The target was Ribonuclease VapC from Bifidobacterium, possibly a single domain of the protein.

Target sequence: MNGGADARRYLLDTNVLSEAMKRDCDPHVLDFLQSLDLPQAFISTISVTELLHGIERLPDGKRRRQLEQALEHLLATFGSRILPFDLPASLNCAAMLAMRERNGRPTAFADAQIAATAKANACVVATRNIKDFEGAGVQLVDPWDF

Starting minibinder sequence: DSGNYFGYGVPLLDENGNLINVSSIAKDLSDEELENFMKELKKYKTPEEQLDFIEEHIEELYKDNPEKEEDKERALKYVKKQREKVERAKQ

Backbone model:
């Protein structure tokens, strides 16, 4: 029985989402994403911010409008699986930042926020940047090694 | 128009688990070919019909092209996985 796979929750880091938006997405990332059922897939409001920020920097035109529509579809698809950076996540984030600083491995705020959100929601973080999350107290998977 | 397909490679399933993702072959299609493919795909009403159409397109796209055999096999694997998800959802 593989009930653990049905219960396994994945928070998709921004770089996974960005890769998935490419026409020539890496085959290993495609295999990973194909292995998930939609209820297993979560994203952070931090990633929504990063994706929208990238779109807002584009000049007006067809490409920008296409990406805006894709983001709108993503928001509608994920709905309640878009996880906020809330108080429980904030507490995890502060501890994570302090611990990484003490260990000489400071972490970017956005990465710490994503990891802390994942921890508060019992998610595995799917990311290319495994080393940026090591020791943060969350399980990790690198879709490029899938 | 049909809008963006959310990065071509993310599993774009509707609320019922039906496949709308064709990313496994998108890299080998021109923009026009992809647009036409998506228009034709949307004419089919059931997931089974849609997957049949996708599979037929994969066979034709990679017909007599041994250098693309790995791409073809990967694309057919995705179709097989989606058929299994559709069958599971009926139960």
């Amino acid at each position: 029985m593989n009930g653990g796979a049905d219960a396994r929750r994945y928070l998709l880091d921004t770089n996974v989402l960005s890769e998935a938006m490419k026409r020539d997405c890496d085959p290993h990332v495609l295999d990973f994403l194909q292995s998930l059922d939609l209820p297993q897939a979560f994203i952070s409001t931090i990633s929504v911010t990063e994706l929208l920020h990238g779109i807002e920097r584009l000049p007006d035109g067809k490409r920008r409008r296409q990406l805006e529509q894709a983001l709108e579809h993503l928001l509608a698809t994920f709905g309640s699986r878009i996880l906020p950076f809330d108080l429980p996540a904030s507490l995890n984030c502060a501890a994570m930042l302090a611990m990484r600083e003490r260990n000489g491995r400071p972490t970017a705020f956005a990465d710490a926020q994503i990891a802390a959100t994942a921890k508060a929601n019992a998610c595995v973080v799917a990311t290319r940047n495994i080393k940026d999350f090591e020791g943060a107290g969350v399980q990790l998977v690198d879709p490029w090694d899938f | 128009d049909s809008g963006n397909y959310f990065g071509y490679g993310v599993p774009l399933l509707d609320e019922n688990g039906n496949l709308i993702n064709v990313s496994s072959i998108a890299k080998d299609l021109s923009d026009e070919e992809l647009e036409n493919f998506m228009k034709e795909l949307k004419k089919y009403k059931t997931p089974e019909e849609q997957l049949d159409f996708i599979e037929e397109h994969i066979e034709e796209l990679y017909k007599d092209n041994p250098e693309k055999e790995e791409d073809k096999e990967r694309a057919l694997k995705y179709v097989k996985k989606q058929r299994e998800k559709v069958e599971r959802a009926k139960q």

Every structure here was modelled, and every gain, loss or lack of change is a computed estimate rather than a measurement.

The first variant changed the binder's Y to Q at position 8 and L to F at position 13, and was predicted to strengthen binding. Q8 lay against target R23, as Y8 had. L13, a loop residue, had only grazed target L38 and T77, whereas F13 packed against both, reached F78 and made a backbone hydrogen bond to T77. The larger ring plausibly filled this mostly nonpolar patch better, though the edits came together and the pose shifted. Binder L12 and A26 gained packing on target A20 and R23 respectively, while V10 left target A20 and R74 left target P27. This variant became the working design.

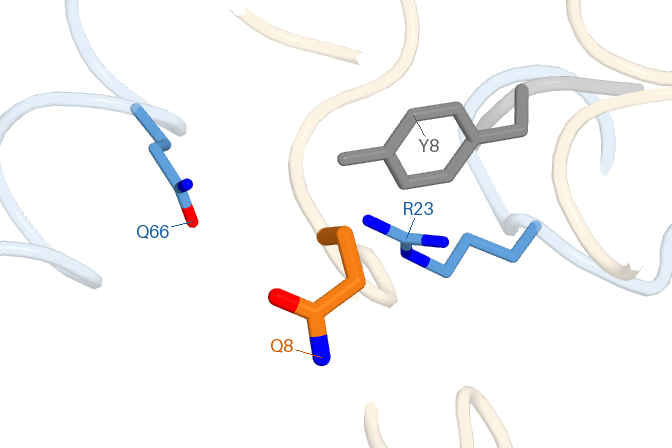
Y to Q at position 8 near target R23 and Q66, with the old binder laid onto the new pose, the old side chain gray, the new one orange and target residues blue. Each close-up shows one of several predicted models, with close polar atoms joined by dashes; the text goes by what most predictions agree on, which may be fewer bonds.

Changing N to H at loop position 4 left the predicted affinity about the same. N4 had packed against target R63 and hydrogen bonded to it, while H4 only brushed target G54 and R57. The backbone bond from binder F13 to target T77 also disappeared, so neither bond seemed essential. The edit was not kept.

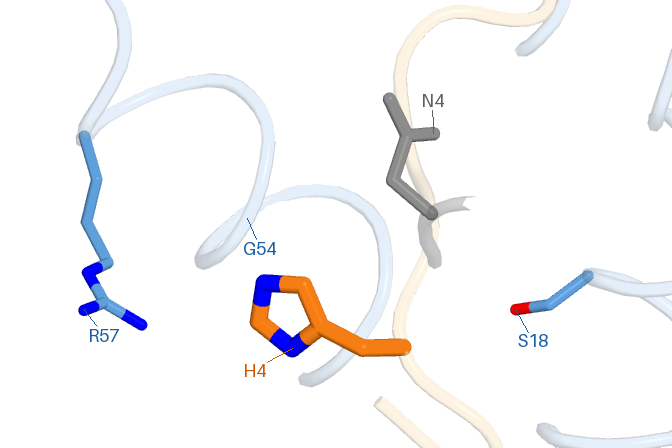
N to H at position 4 near target S18, G54 and R57, with the old binder laid onto the new pose.

F to P at position 13 was predicted to destabilize the complex. The variant could not be placed on the target with confidence, so its contacts were unknown. Proline is much smaller and constrains the backbone, and it probably could not replace the aromatic packing against target L38, T77 and F78. F13 stayed.

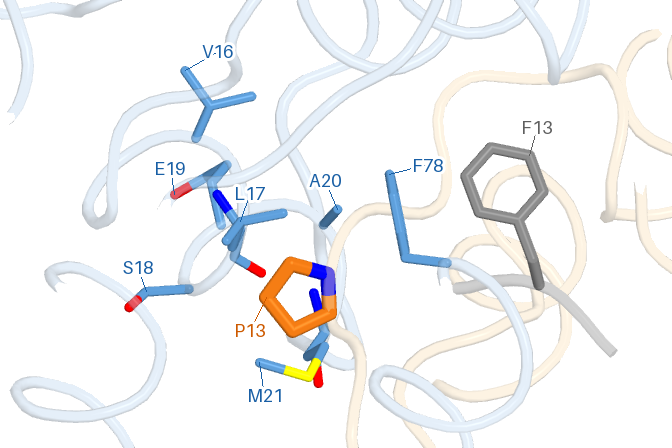
F to P at position 13, with the variant laid onto the earlier pose near target V16 through M21 and F78.

With L to F at loop position 29, the binder scored below the working design. L29 had hydrogen bonded to target R23 through its backbone, which phenylalanine could in principle also do. The bulkier ring may have disturbed the loop, but no reliable pose emerged to show the cause. The edit was dropped.

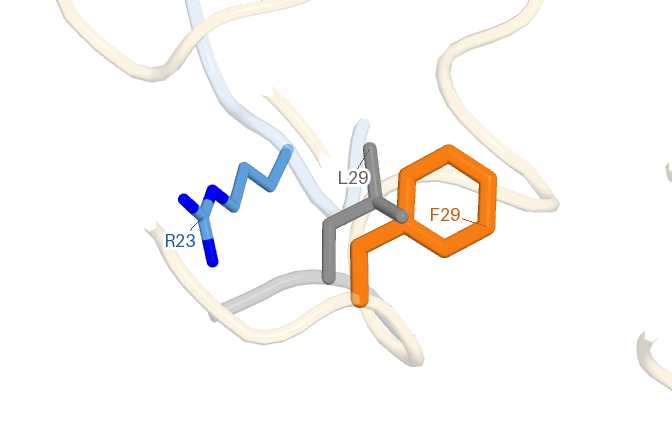
L to F at position 29 beside target R23.

The pair L to K at position 34 and K to H at position 85 was expected to reduce affinity sharply. Binder L34, in helix 2, had rested against target R23, and K85, in helix 4, had hydrogen bonded to the backbone of target Q34 and L36. Lysine at 34 would bring positive charge near an arginine, and histidine at 85 would have less reach. Either could have contributed, but the pose was uncertain. Both were discarded.

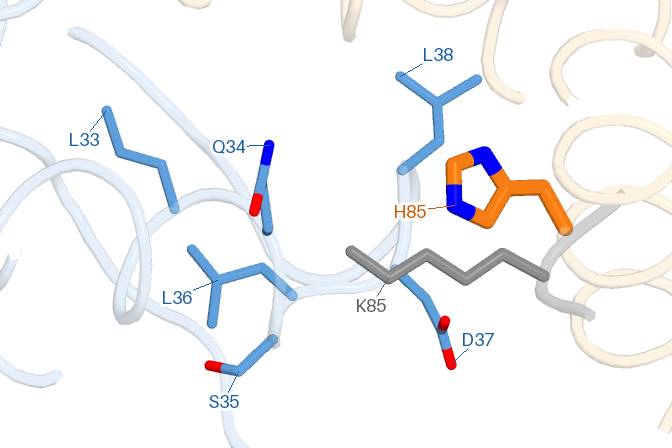
K to H at position 85 beside target L33 through L38.

A variant with Q to R at position 8, G to S at position 9 and F to V at position 13 was predicted to weaken binding. It gave no dependable pose. Q8 had lain against target R23, which might repel another arginine, and G9 had skimmed target M21, Q66, L67 and A70. Valine offered less surface than F13 for target L38, T77 and F78, which fitted the proline result, although this edit was not isolated. None was kept.

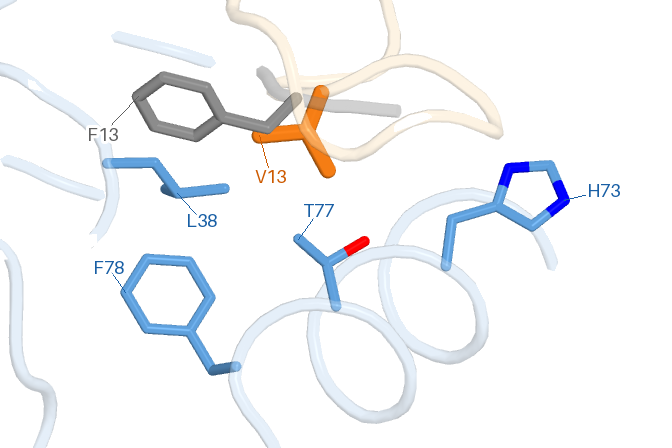
F to V at position 13 near target L38, H73, T77 and F78.

Combining G to M at position 9 with K to E at position 85 also scored below the working design. Again the placement was unreliable. Methionine added bulk where glycine had sat close to the target, and glutamate could not donate the hydrogen bonds that K85 had made to the target backbone, besides placing negative charge near target D37. These explanations could not be separated, and the working design stood.

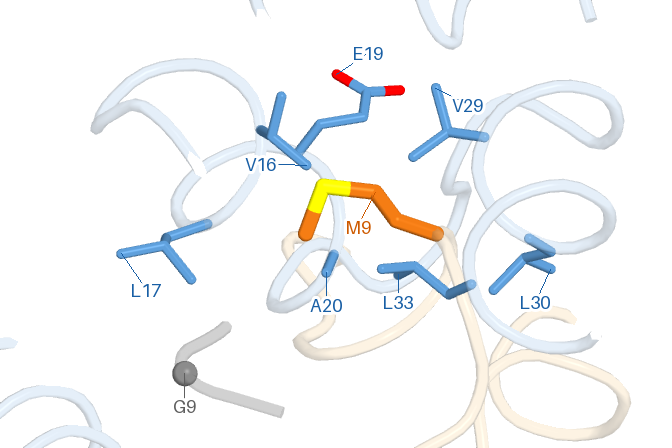
G to M at position 9, with the variant laid onto the earlier pose near target V16, L17, E19, A20, V29, L30 and L33.

Y to R at position 78, in helix 4, was expected to enhance affinity. Y78 had packed on target L30 and Q34 and hydrogen bonded to D31. R78 preserved that packing, formed a salt bridge with D31, and added hydrogen bonds to the backbone of target P27 and, through its own backbone, to Q34. Arginine probably suited the site because its long stem could cover nonpolar surface while its charged tip met the aspartate. Binder S23 also gained contact with target L30, while F13 lost its backbone bond to target T77. The edit was carried forward.

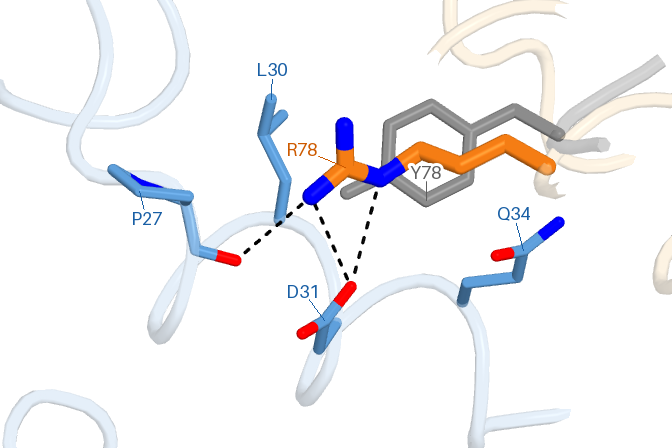
Y to R at position 78 among target P27, L30, D31 and Q34.

Three edits together, L to P at position 12, N to M at position 18 and N to L at position 21, were predicted to stabilize the complex substantially. Their own contacts explained little. P12 kept the packing of L12 on target A20 but lost F78. In helix 1, position 18 had no persistent target contact before or after, and position 21 still only grazed target Q34.

The neighbouring F13, however, gained packing on target L12, L17 and A20, while binder Q8 lost target R23 and binder L19 lost target Q34. Proline may have set the loop so that the ring sat deeper, and methionine and leucine, both better helix formers than asparagine, may have steadied helix 1. No single edit could be credited, and all three entered the working design.

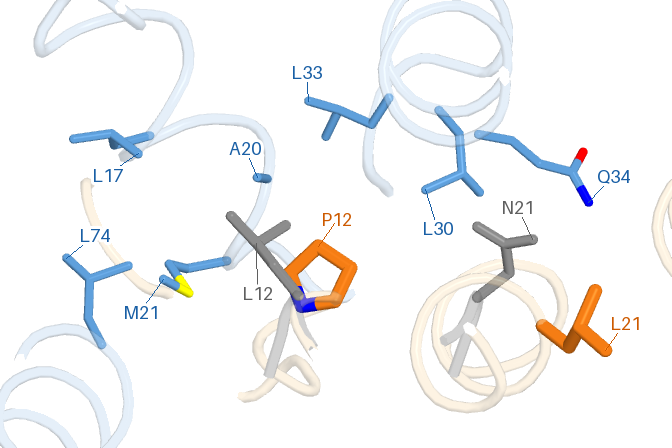
L to P at position 12 and N to L at position 21 near target L17, A20, M21, L30, L33, Q34 and L74.

D to S at position 1 with I to V at position 20 made no appreciable difference to predicted binding. Position 1 had no lasting target contact either way. The shorter V20 still packed on target L30 and Q34 but no longer reached L33. Binder P12 picked up target L30, and F6 lost target M21 and I55. The small trim appeared tolerable, but the edits were not adopted.

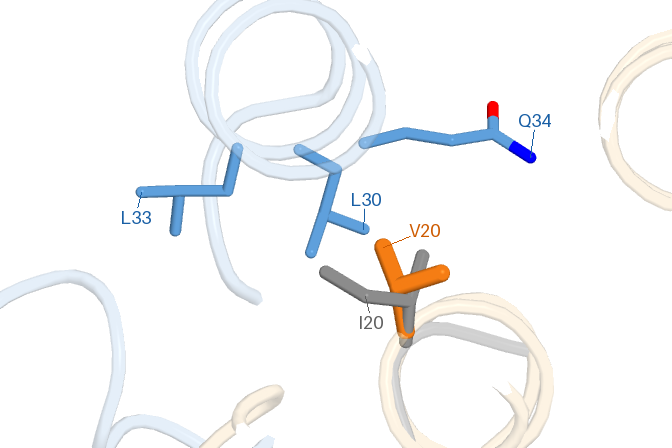
I to V at position 20 beside target L30, L33 and Q34.

Changing S to A at position 2, Q to Y at position 82 and K to M at position 85 was predicted to weaken binding greatly. Position 2 remained without a steady contact. Y82 merely brushed target Q34, to which Q82 had hydrogen bonded. The uncharged M85 lost the bonds to the backbone of target Q34 and L36 and the salt bridge with D37. Losing these polar anchors on helix 4 was the likeliest cause, though the loop also loosened: binder F6 left target L51, F13 left L38, and G9 lost its backbone bond with M21. The variant was set aside.

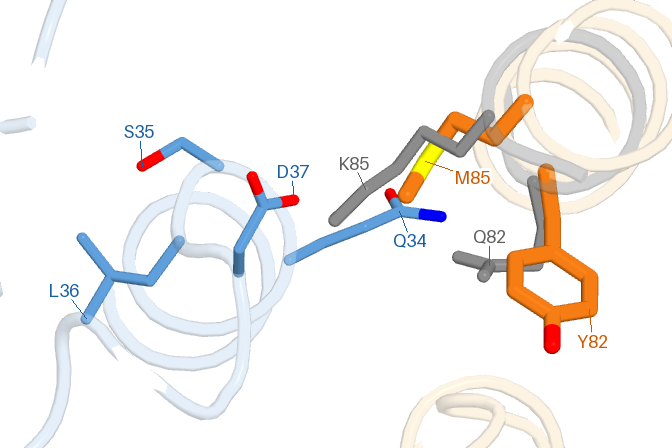
K to M at position 85 and Q to Y at position 82 beside target Q34, S35, L36 and D37.

The variant carrying Y to Q at position 5, L to S at position 21 and S to Q at position 30 scored below the working design. Position 5 traded glancing contact with target M21 and K22 for a similar touch on R23. S21 lost the faint contact with target Q34, and Q30 retained the backbone bond to target R23. Binder P12 gained target L30, and F6 lost target I55. These small shifts did not clearly account for the result, and none of the edits was kept.

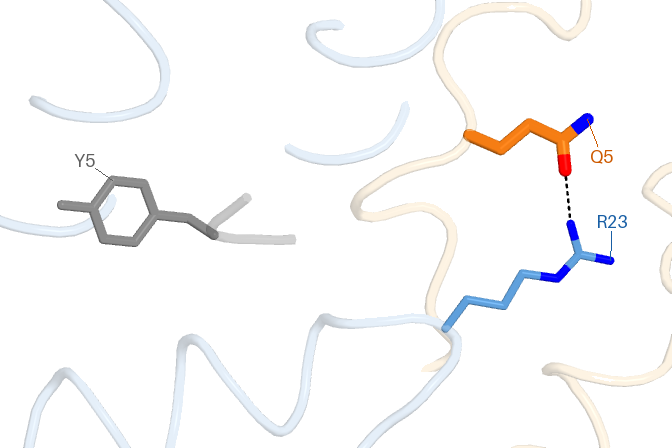
Y to Q at position 5 near target R23, with the old binder laid onto the new pose.

K to I at position 27, R to A at position 74 and R to L at position 78 were together expected to cause a large drop in affinity. No trustworthy pose was found. K27 had packed on target D24 and shared a backbone hydrogen bond with R23, while R74 had packed on target P27. Leucine at 78 could form neither the salt bridge to target D31 nor any side-chain hydrogen bond. Removing positive charge near two target aspartates was a plausible cause, though no edit was isolated. The working design was retained.

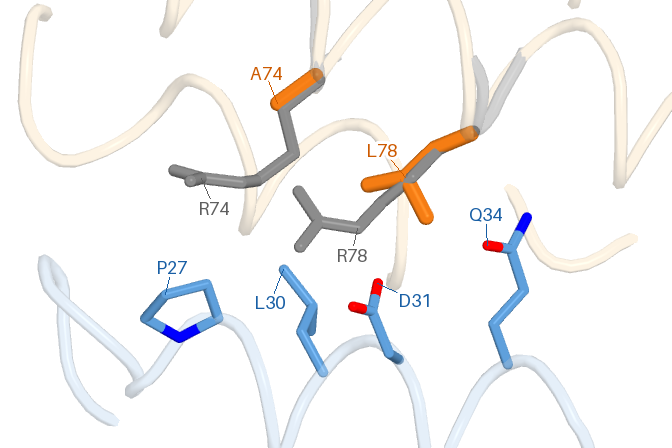
R to L at position 78 and R to A at position 74, with the variant laid onto the earlier pose near target P27, L30, D31 and Q34.

On its own, D to S at position 1 was predicted to be essentially neutral. Neither residue engaged the target consistently. Binder F6 lost packing on target M21, I55 and L67, suggesting that its exact placement was not decisive. D1 stayed.

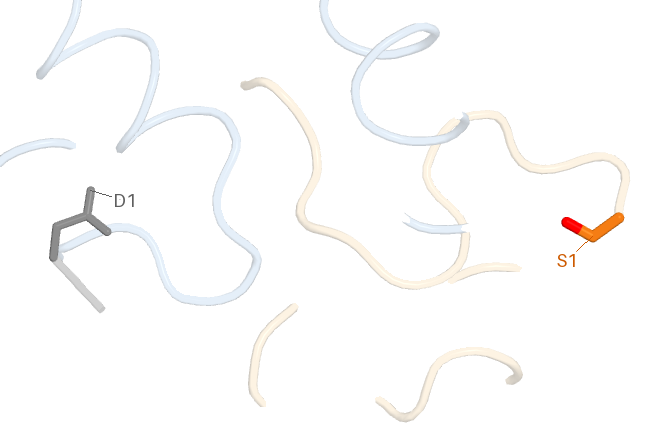
D to S at position 1, with the old binder laid onto the new pose and no target residue close enough to draw.

Pairing S to M at position 30 with K to S at position 81 was predicted to destabilize the complex. M30 only skimmed target R23, losing the backbone bond that S30 had made. The short S81 gave up most of the packing of K81 on target Q34, and binder Q82 lost its hydrogen bond to that residue. Either site could have been responsible, and both edits were dropped.

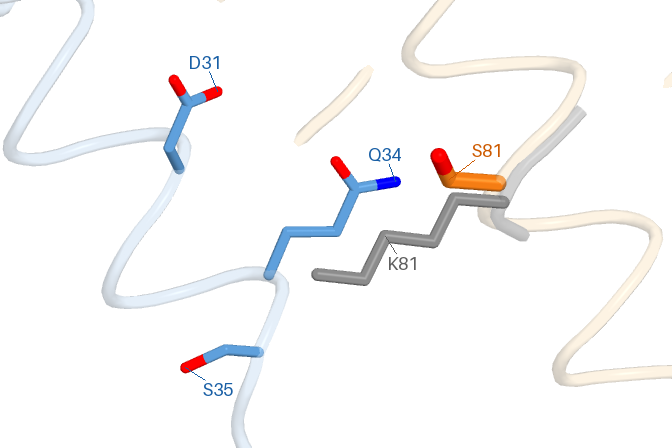
K to S at position 81 near target D31, Q34 and S35.

E to D at position 32, in helix 2, scored about level with the working design. The edit preserved the charge, and neither side chain held a contact with the target. It was not carried forward.

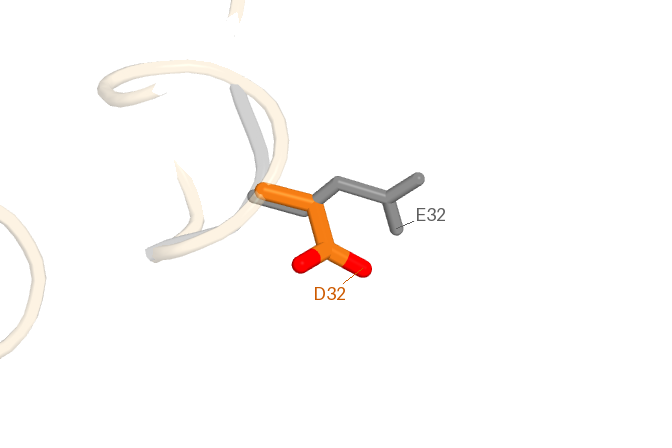
E to D at position 32, with no target residue close enough to draw.

The best design was therefore the one with Q8, P12, F13, M18, L21 and R78. It scored far above the starting binder, and its interface was predicted with confidence.

Final sequence: DSGNYFGQGVPPFDENGMLILVSSIAKDLSDEELENFMKELKKYKTPEEQLDFIEEHIEELYKDNPEKEEDKERALKRVKKQREKVERAKQ

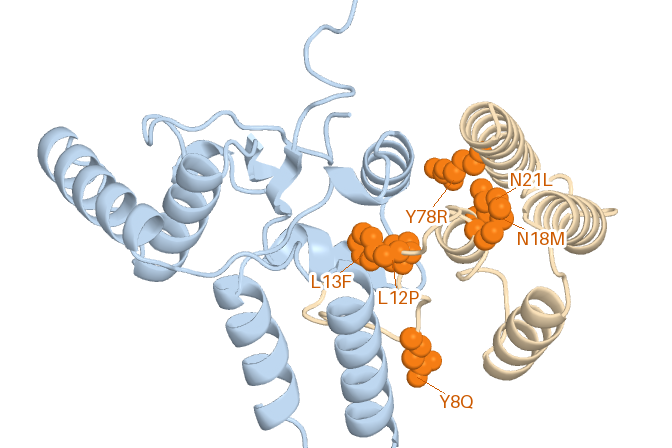
The whole final complex, with the target pale blue, the binder pale orange and side chains that differ from the start as orange spheres.

For this target, the predictions favored a large aromatic side chain at binder position 13, seated among target L12, L17, A20, L33, L38, L74 and F78. It was best accompanied by P12, M18 and L21 as a set, and by G9, whose backbone bonded with target M21. Binder F6 and I20 added nonpolar packing that seemed more forgiving.

On helix 4, the models favored long polar side chains: R78 for target D31, K81 and Q82 for target Q34, and K85 for target D37 and the nearby backbone. Target R23 was held by backbone bonds from binder A26, K27, L29 and S30, a salt bridge from binder D31 and packing from binder L34. The predictions argued against shrinking F13 or putting phenylalanine at 29 and, from combined edits only, against enlarging G9, replacing S30, or removing positive charge at 27, 74, 78, 81 or 85. The edits tried at positions 1, 4 and 32 made little computed difference.